Researcher: How does a nanobody grip a surface where acidic and basic side chains crowd around a few hydrophobic ones? That is the problem at this site on a bacterial 3-oxoacyl-(acyl-carrier-protein) reductase.

The target is: MTHRVALITGGAKGIGRGIALDLAQQQWCVAICYRTSAAEAEETARAIEARGGRALTRRCDVSEPTAAREFAATVEKEWGHIDALINGAGPYHRVNLFDETVAGWNEMFDGNLHPIFYLAQAVAPGMKARKYGRIITFSMANTEQMVSQPDVTAHYIAKAGVLILTRTLAKLLAPHGITVNTISPGFIDSGSAPPEELAGMTKRIPAGYIGTVDDVVAAVRFLLGDDARYVNGANIQISGAWGI

The starting nanobody is: QVQLVESGGGSVQAGGSLRLSCAASGNIDDIQIMGWFRQGPGKEREGVASIRVISGRTYYTDSVKGRFTISQDNAKNTIYLQMNSLKPEDTAMYFCAGAEYSIAGALKPEQYDYWGRGTQVTVSS

The two are predicted to dock like this:
Amino acid sequence: MTHRVALITGGAKGIGRGIALDLAQQQWCVAICYRTSAAEAEETARAIEARGGRALTRRCDVSEPTAAREFAATVEKEWGHIDALINGAGPYHRVNLFDETVAGWNEMFDGNLHPIFYLAQAVAPGMKARKYGRIITFSMANTEQMVSQPDVTAHYIAKAGVLILTRTLAKLLAPHGITVNTISPGFIDSGSAPPEELAGMTKRIPAGYIGTVDDVVAAVRFLLGDDARYVNGANIQISGAWGI
Amino acid sequence: QVQLVESGGGSVQAGGSLRLSCAASGNIDDIQIMGWFRQGPGKEREGVASIRVISGRTYYTDSVKGRFTISQDNAKNTIYLQMNSLKPEDTAMYFCAGAEYSIAGALKPEQYDYWGRGTQVTVSS
Repeated sequence: MTHRVALITGGAKGIGRGIALDLAQQQWCVAICYRTSAAEAEETARAIEARGGRALTRRCDVSEPTAAREFAATVEKEWGHIDALINGAGPYHRVNLFDETVAGWNEMFDGNLHPIFYLAQAVAPGMKARKYGRIITFSMANTEQMVSQPDVTAHYIAKAGVLILTRTLAKLLAPHGITVNTISPGFIDSGSAPPEELAGMTKRIPAGYIGTVDDVVAAVRFLLGDDARYVNGANIQISGAWGI
Repeated sequence: QVQLVESGGGSVQAGGSLRLSCAASGNIDDIQIMGWFRQGPGKEREGVASIRVISGRTYYTDSVKGRFTISQDNAKNTIYLQMNSLKPEDTAMYFCAGAEYSIAGALKPEQYDYWGRGTQVTVSS
């Protein structure tokens, strides 16, 4: 019996880990990559296996195109196919535009936008051959508003670019039974933010509370399901109505 | 640029023990799983044991469970295979292997990228 196979970038922690564990509960084979945290990736692999899934981990900086292609090739060699590509990796920093360095600027594009292209090129041929695929990208809440972002300029531009790239991939791949959709999280407690920062965010959220990893995972589960086969090129904002 | 060098093979009587060693050198920082394989006369290469380098978790083919133990010494970049209660059917060329990703139960040759030259184990009745 062939199980469903997911490739998840940024799958060792946070939202990516939550997605990995949800798919493991559904008996998927789950491949995750990490840049520096081998111990976190191994712990997530154990958690996947404990839930009945299969786990593959690989050190991979997806901002490097050869590494991204090799990760996809490893997964296809091991399990024969990739049904879902989850582009969960996304570095982030805050710096005023005029204090930003060229290296910091490039890092936001290299880590948030470019890997989607590398991995889509790598996985699309197999998905086309099987007439099936699911690709999920991550933007951020309020990118459709096209507003000024003086302290996260490169990151915001890269995340807005994700919306355009997603729509392009959706249009090109739809004839082959593949859907490509974006999730745009707002304020989500993924375990990395200081508690006082989270408390300050609550006032800004119309829903009155900060979202959880599970709020994002529920949307991913819908998009990966058969019922979402006609949802393509969409952007689903998971923000409690913040950023609209 | 990864090199794997096996040692410790030899001849023993049935019921005896041997300990194989595999020293890894070169660009080994990305090796995430290592394993032992064997190939008997007229047979295909088969997995014996594997170990996930980071966690130390181990996996064994059924025919060696309880008799063979894979272990590692990360300070020496070396893995071992302790083989107890040896049988004539354990006679084979034994190979060390490594790969740059990690997965449970990696006992298939195609899962590995790097291979040693092998060391002969002969078990007489």

Modeller: Numbering is sequential along each chain. The target offers L56, T57, R58 and R59 on a strand, beside helices carrying E42, E49, E78 and W79. All structures and binding effects here, however plausible, are computed rather than measured.

Researcher: Taking the start as the current lead, predict how the nanobody mutations S55F, E100G, Y101K and S102K affect engagement.

Modeller: Probably much weaker engagement, with no reliable pose. In the lead, E100 pairs with target R58, Y101 lies against target L56, R58 and T74, and S102 hydrogen-bonds to the backbone of target T57. Removing an acid and adding two lysines near R58 may create repulsion.

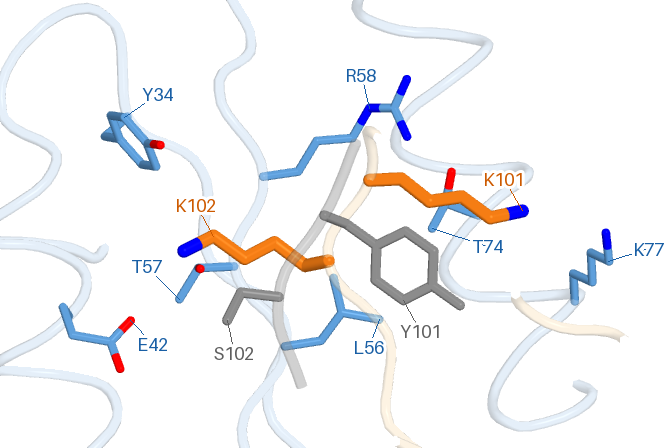
S102K and Y101K overlaid on the earlier pose near target T57 and R58, with old side chains gray, new ones orange and target residues blue. These views use one predicted model apiece and draw its polar contacts as dashes; some don't hold up in repeat predictions, and the text doesn't count them.

Researcher: Would a candidate with I54L, Y101D, I103L and A104L bind weaker or stronger than the current lead?

Modeller: Far weaker, the predictions say, again without a trustworthy pose. Aspartate would put charge where Y101 covers target L56 and hydrogen-bonds to target E78. The leucines may also fit poorly where I54 meets target A38 and E42, and I103 meets target E78 and W79.

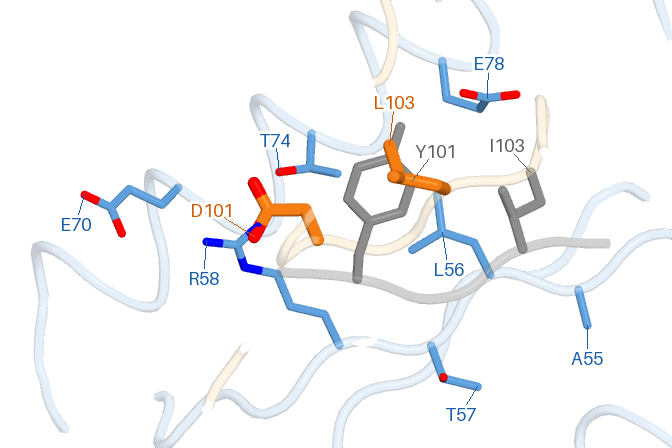
Y101D and I103L overlaid on the earlier pose near target L56 and E78.

Researcher: How does V53L, Y101I and S102N stack up?

Modeller: Ahead in predicted binding, so it becomes the current lead. I101 keeps only the tyrosine's contact with target L56, which I103 now joins. N102 retains the backbone bond and adds a hydrogen bond to target E42, while L53 makes no lasting contact. These gains may outweigh losing the links from binder Q32 and R52 to target Y34 and E42, respectively.

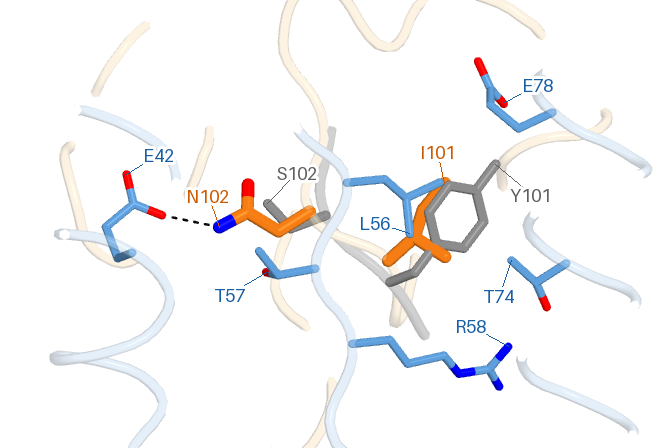
Y101I and S102N with target E42, L56 and T57.

Researcher: Consider S55R, E100D and I103R. Do they raise, lower or preserve binding?

Modeller: They lower predicted binding sharply, leaving no dependable pose. S55 had hydrogen-bonded to target E42, and I103 had nestled against target L56, E78 and W79. Arginine might seem suited to those acids, but its length and charge may be hard to accommodate.

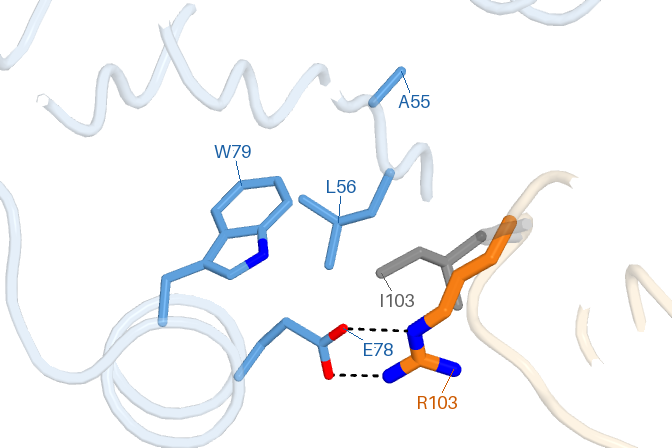
I103R beside target L56, E78 and W79.

Researcher: What should E100S, I101V, N102W and A104L do to engagement?

Modeller: Probably weaken it greatly; the pose is unresolved. Serine cannot replace E100's salt bridge to target R58, and valine offers target L56 less surface. Tryptophan may be too bulky where N102 bonds to target E42 and T57.

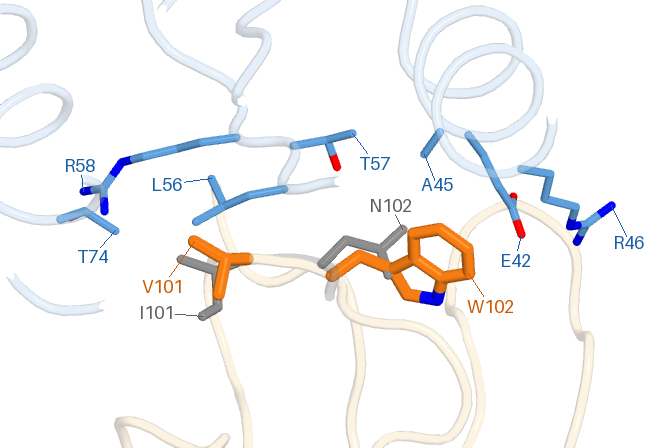
N102W and I101V near target E42, L56 and T57.

Researcher: Would D30Y, R52A and I101L bind weaker or stronger?

Modeller: Much weaker, by prediction. Y30 rests on target R59 without aspartate's salt bridge, and A52 loses the bridge to target E49. L101 shifts from target L56 to T74. Binder Q32 regains its bond to target Y34, apparently too little to offset two lost charge pairs.

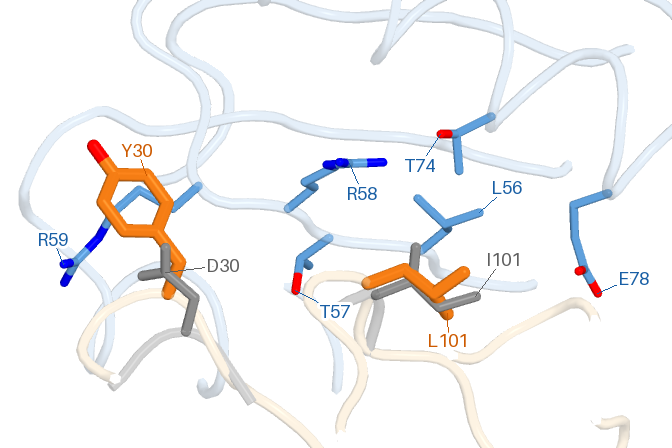
I101L and D30Y with target L56, R59 and T74.

Researcher: How does I54Y, K108G and E110D compare with the current lead?

Modeller: Behind it in modelled binding. Y54 trades target A38 for A39, and G108 gives up a salt bridge to target E78. D110 keeps a backbone hydrogen bond with target K77 but no longer packs there. Those losses may explain the drop, although Q32 again bonds to target Y34.

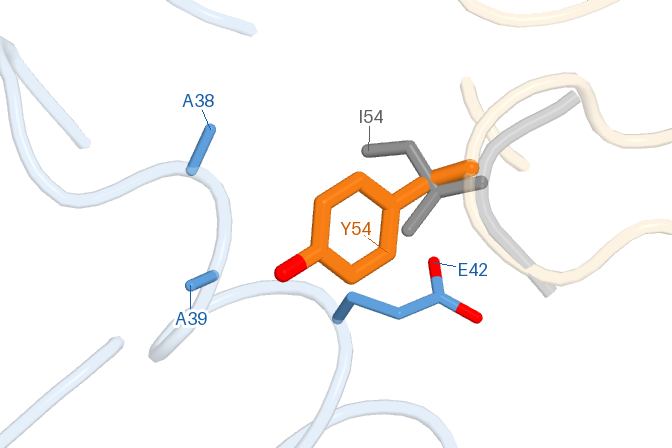
I54Y beside target A38, A39 and E42.

Researcher: Consider Q32L, I54V, R57I and A99L. What happens to binding?

Modeller: They raise predicted binding, giving a new current lead. I57 lies against target R46, where binder R57 had no stable contact; removing a positive charge there plausibly helps. V54 keeps target A38 and E42, L32 only grazes the target, and L99 makes no lasting contact. Binder R52 regains target E42 and I101 adds target R58, though I103 leaves target L56.

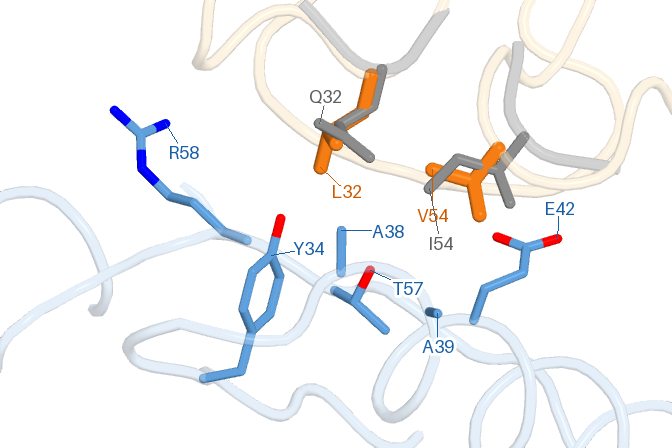
I54V and Q32L near target Y34, A38 and E42.

Researcher: Predict the consequence of D30Y, R52G, I101V and A104V.

Modeller: Probably far weaker engagement, with no credible pose. The mutations remove the groups that pair D30 with target R59 and R52 with target E42 and E49. Valine also trims I101, which covers target L56 and R58.

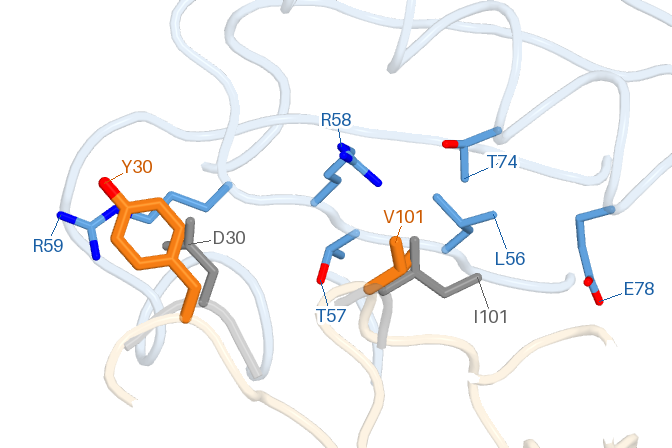
I101V and D30Y near target L56, R58 and R59.

Researcher: Would E100P, I103F and E110K be weaker or stronger?

Modeller: Much weaker in the predictions. P100 merely brushes target R58, losing the salt bridge. F103 gains target L56 but loses W79. K110 gives up the backbone bond with target K77, perhaps through like-charge repulsion.

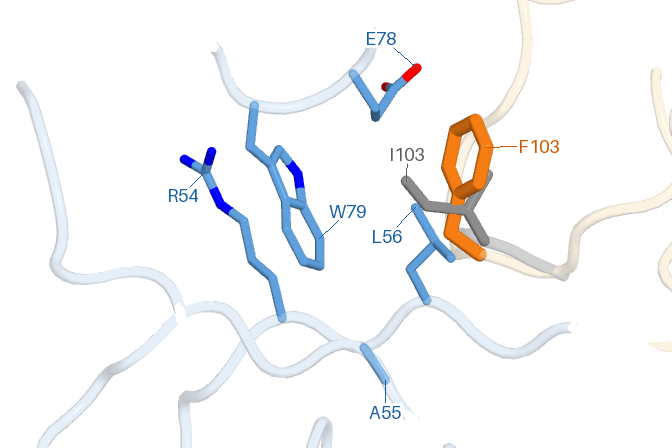
I103F with target L56, E78 and W79.

Researcher: Where does a candidate with R52K, I57L, E100D and A104K stand?

Modeller: Far behind in predicted binding. K52 keeps the charge but neither salt bridge, suggesting that arginine's broad guanidinium group is what spans target E42 and E49. L57 hardly reaches target R46, and binder V54 and S55 stop packing on target E42. D100 still pairs with target R58, and K104 now leans on target E49, without rescuing the candidate.

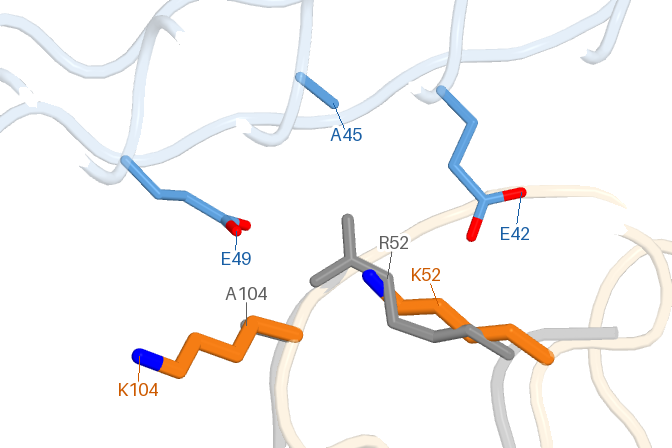
R52K and A104K beside target E42 and E49.

Researcher: Consider D30Y, I57Y, I101S and N102K. Raised, lowered or preserved?

Modeller: Predicted binding is greatly lowered, and no pose is convincing. Tyrosine removes the charge facing target R59 and adds bulk beside target R46. Serine offers target L56 little hydrophobic cover, and lysine may be too long where N102 meets the target strand.

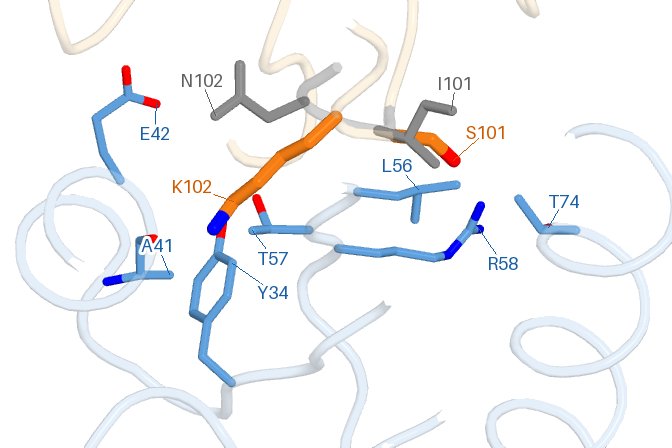
N102K and I101S overlaid on the earlier pose near target E42, L56 and T57.

Researcher: What do you expect from D29R, N102S and K108R?

Modeller: Probably stronger engagement, so this becomes the current lead. R108 forms a salt bridge with target E78, which K108 was not holding in the previous lead. S102 keeps the bonds to target E42 and T57, and binder L32 settles onto target Y34. R29 adds packing on target R59 despite their like charges, so its net contribution is unclear.

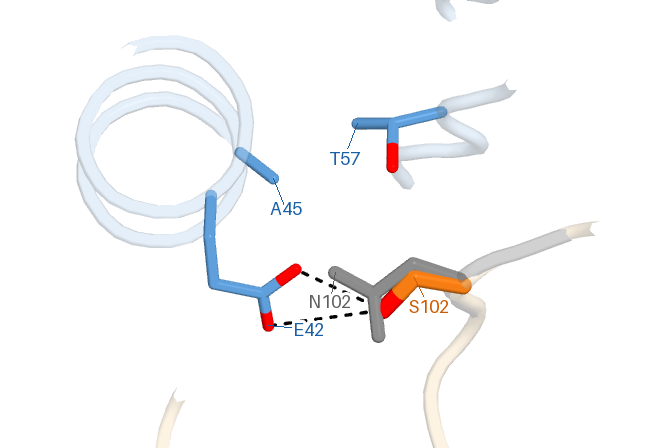
N102S with target E42, A45 and T57.

Researcher: Would D30S, I103A and A104L bind weaker or stronger?

Modeller: Far weaker, as modelled. S30 reduces the salt bridge with target R59 to a hydrogen bond. A103 loses target E78 and W79, and binder Q111 stops packing on E78. L104 gains contact with target E49, seemingly a poor exchange.

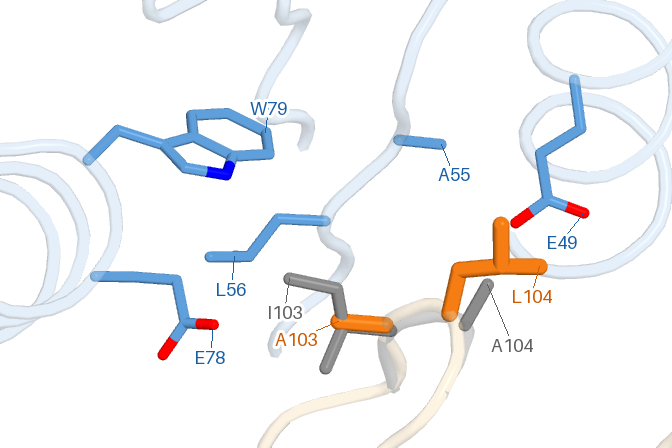
I103A and A104L near target E49, E78 and W79.

Researcher: Which design comes out best overall?

Modeller: The current lead, which has a confidently modelled interface and far better predicted binding than the start. It carries D29R, Q32L, V53L, I54V, R57I, A99L, Y101I and K108R, with position 102 back to serine.

Its sequence is: QVQLVESGGGSVQAGGSLRLSCAASGNIRDILIMGWFRQGPGKEREGVASIRLVSGITYYTDSVKGRFTISQDNAKNTIYLQMNSLKPEDTAMYFCAGLEISIAGALRPEQYDYWGRGTQVTVSS

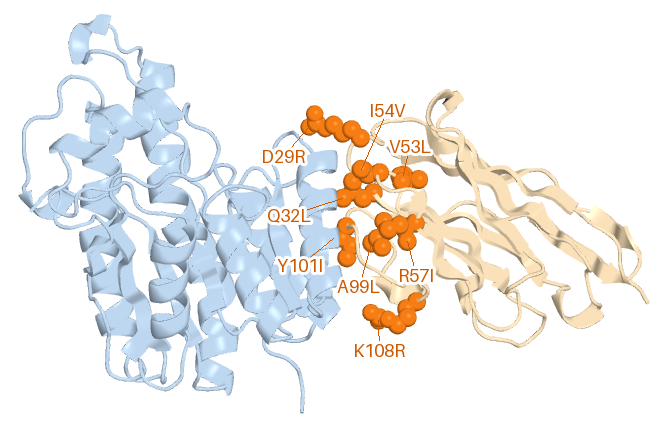
The final complex, with the target pale blue, the binder pale orange and side chains that differ from the start as orange spheres.

Researcher: What does this target want from a binder?

Modeller: The predictions favor matched charges around a compact hydrophobic patch. Binder D30 and E100 pair with target R59 and R58, R52 spans target E42 and E49, and R108 meets target E78. In CDR3, isoleucines at 101 and 103 cover target L56, R58, E78 and W79. Between them, serine or asparagine bonds to target E42 and the T57 backbone. In CDR2, branched aliphatic residues at 54 and 57 suit the helix carrying target A38 and R46.

The predictions argue against replacing D30, R52 or E100, putting charge at 101 or 103, and adding bulk at 102 or 104. Because every candidate combines several mutations, each of these preferences remains an inference.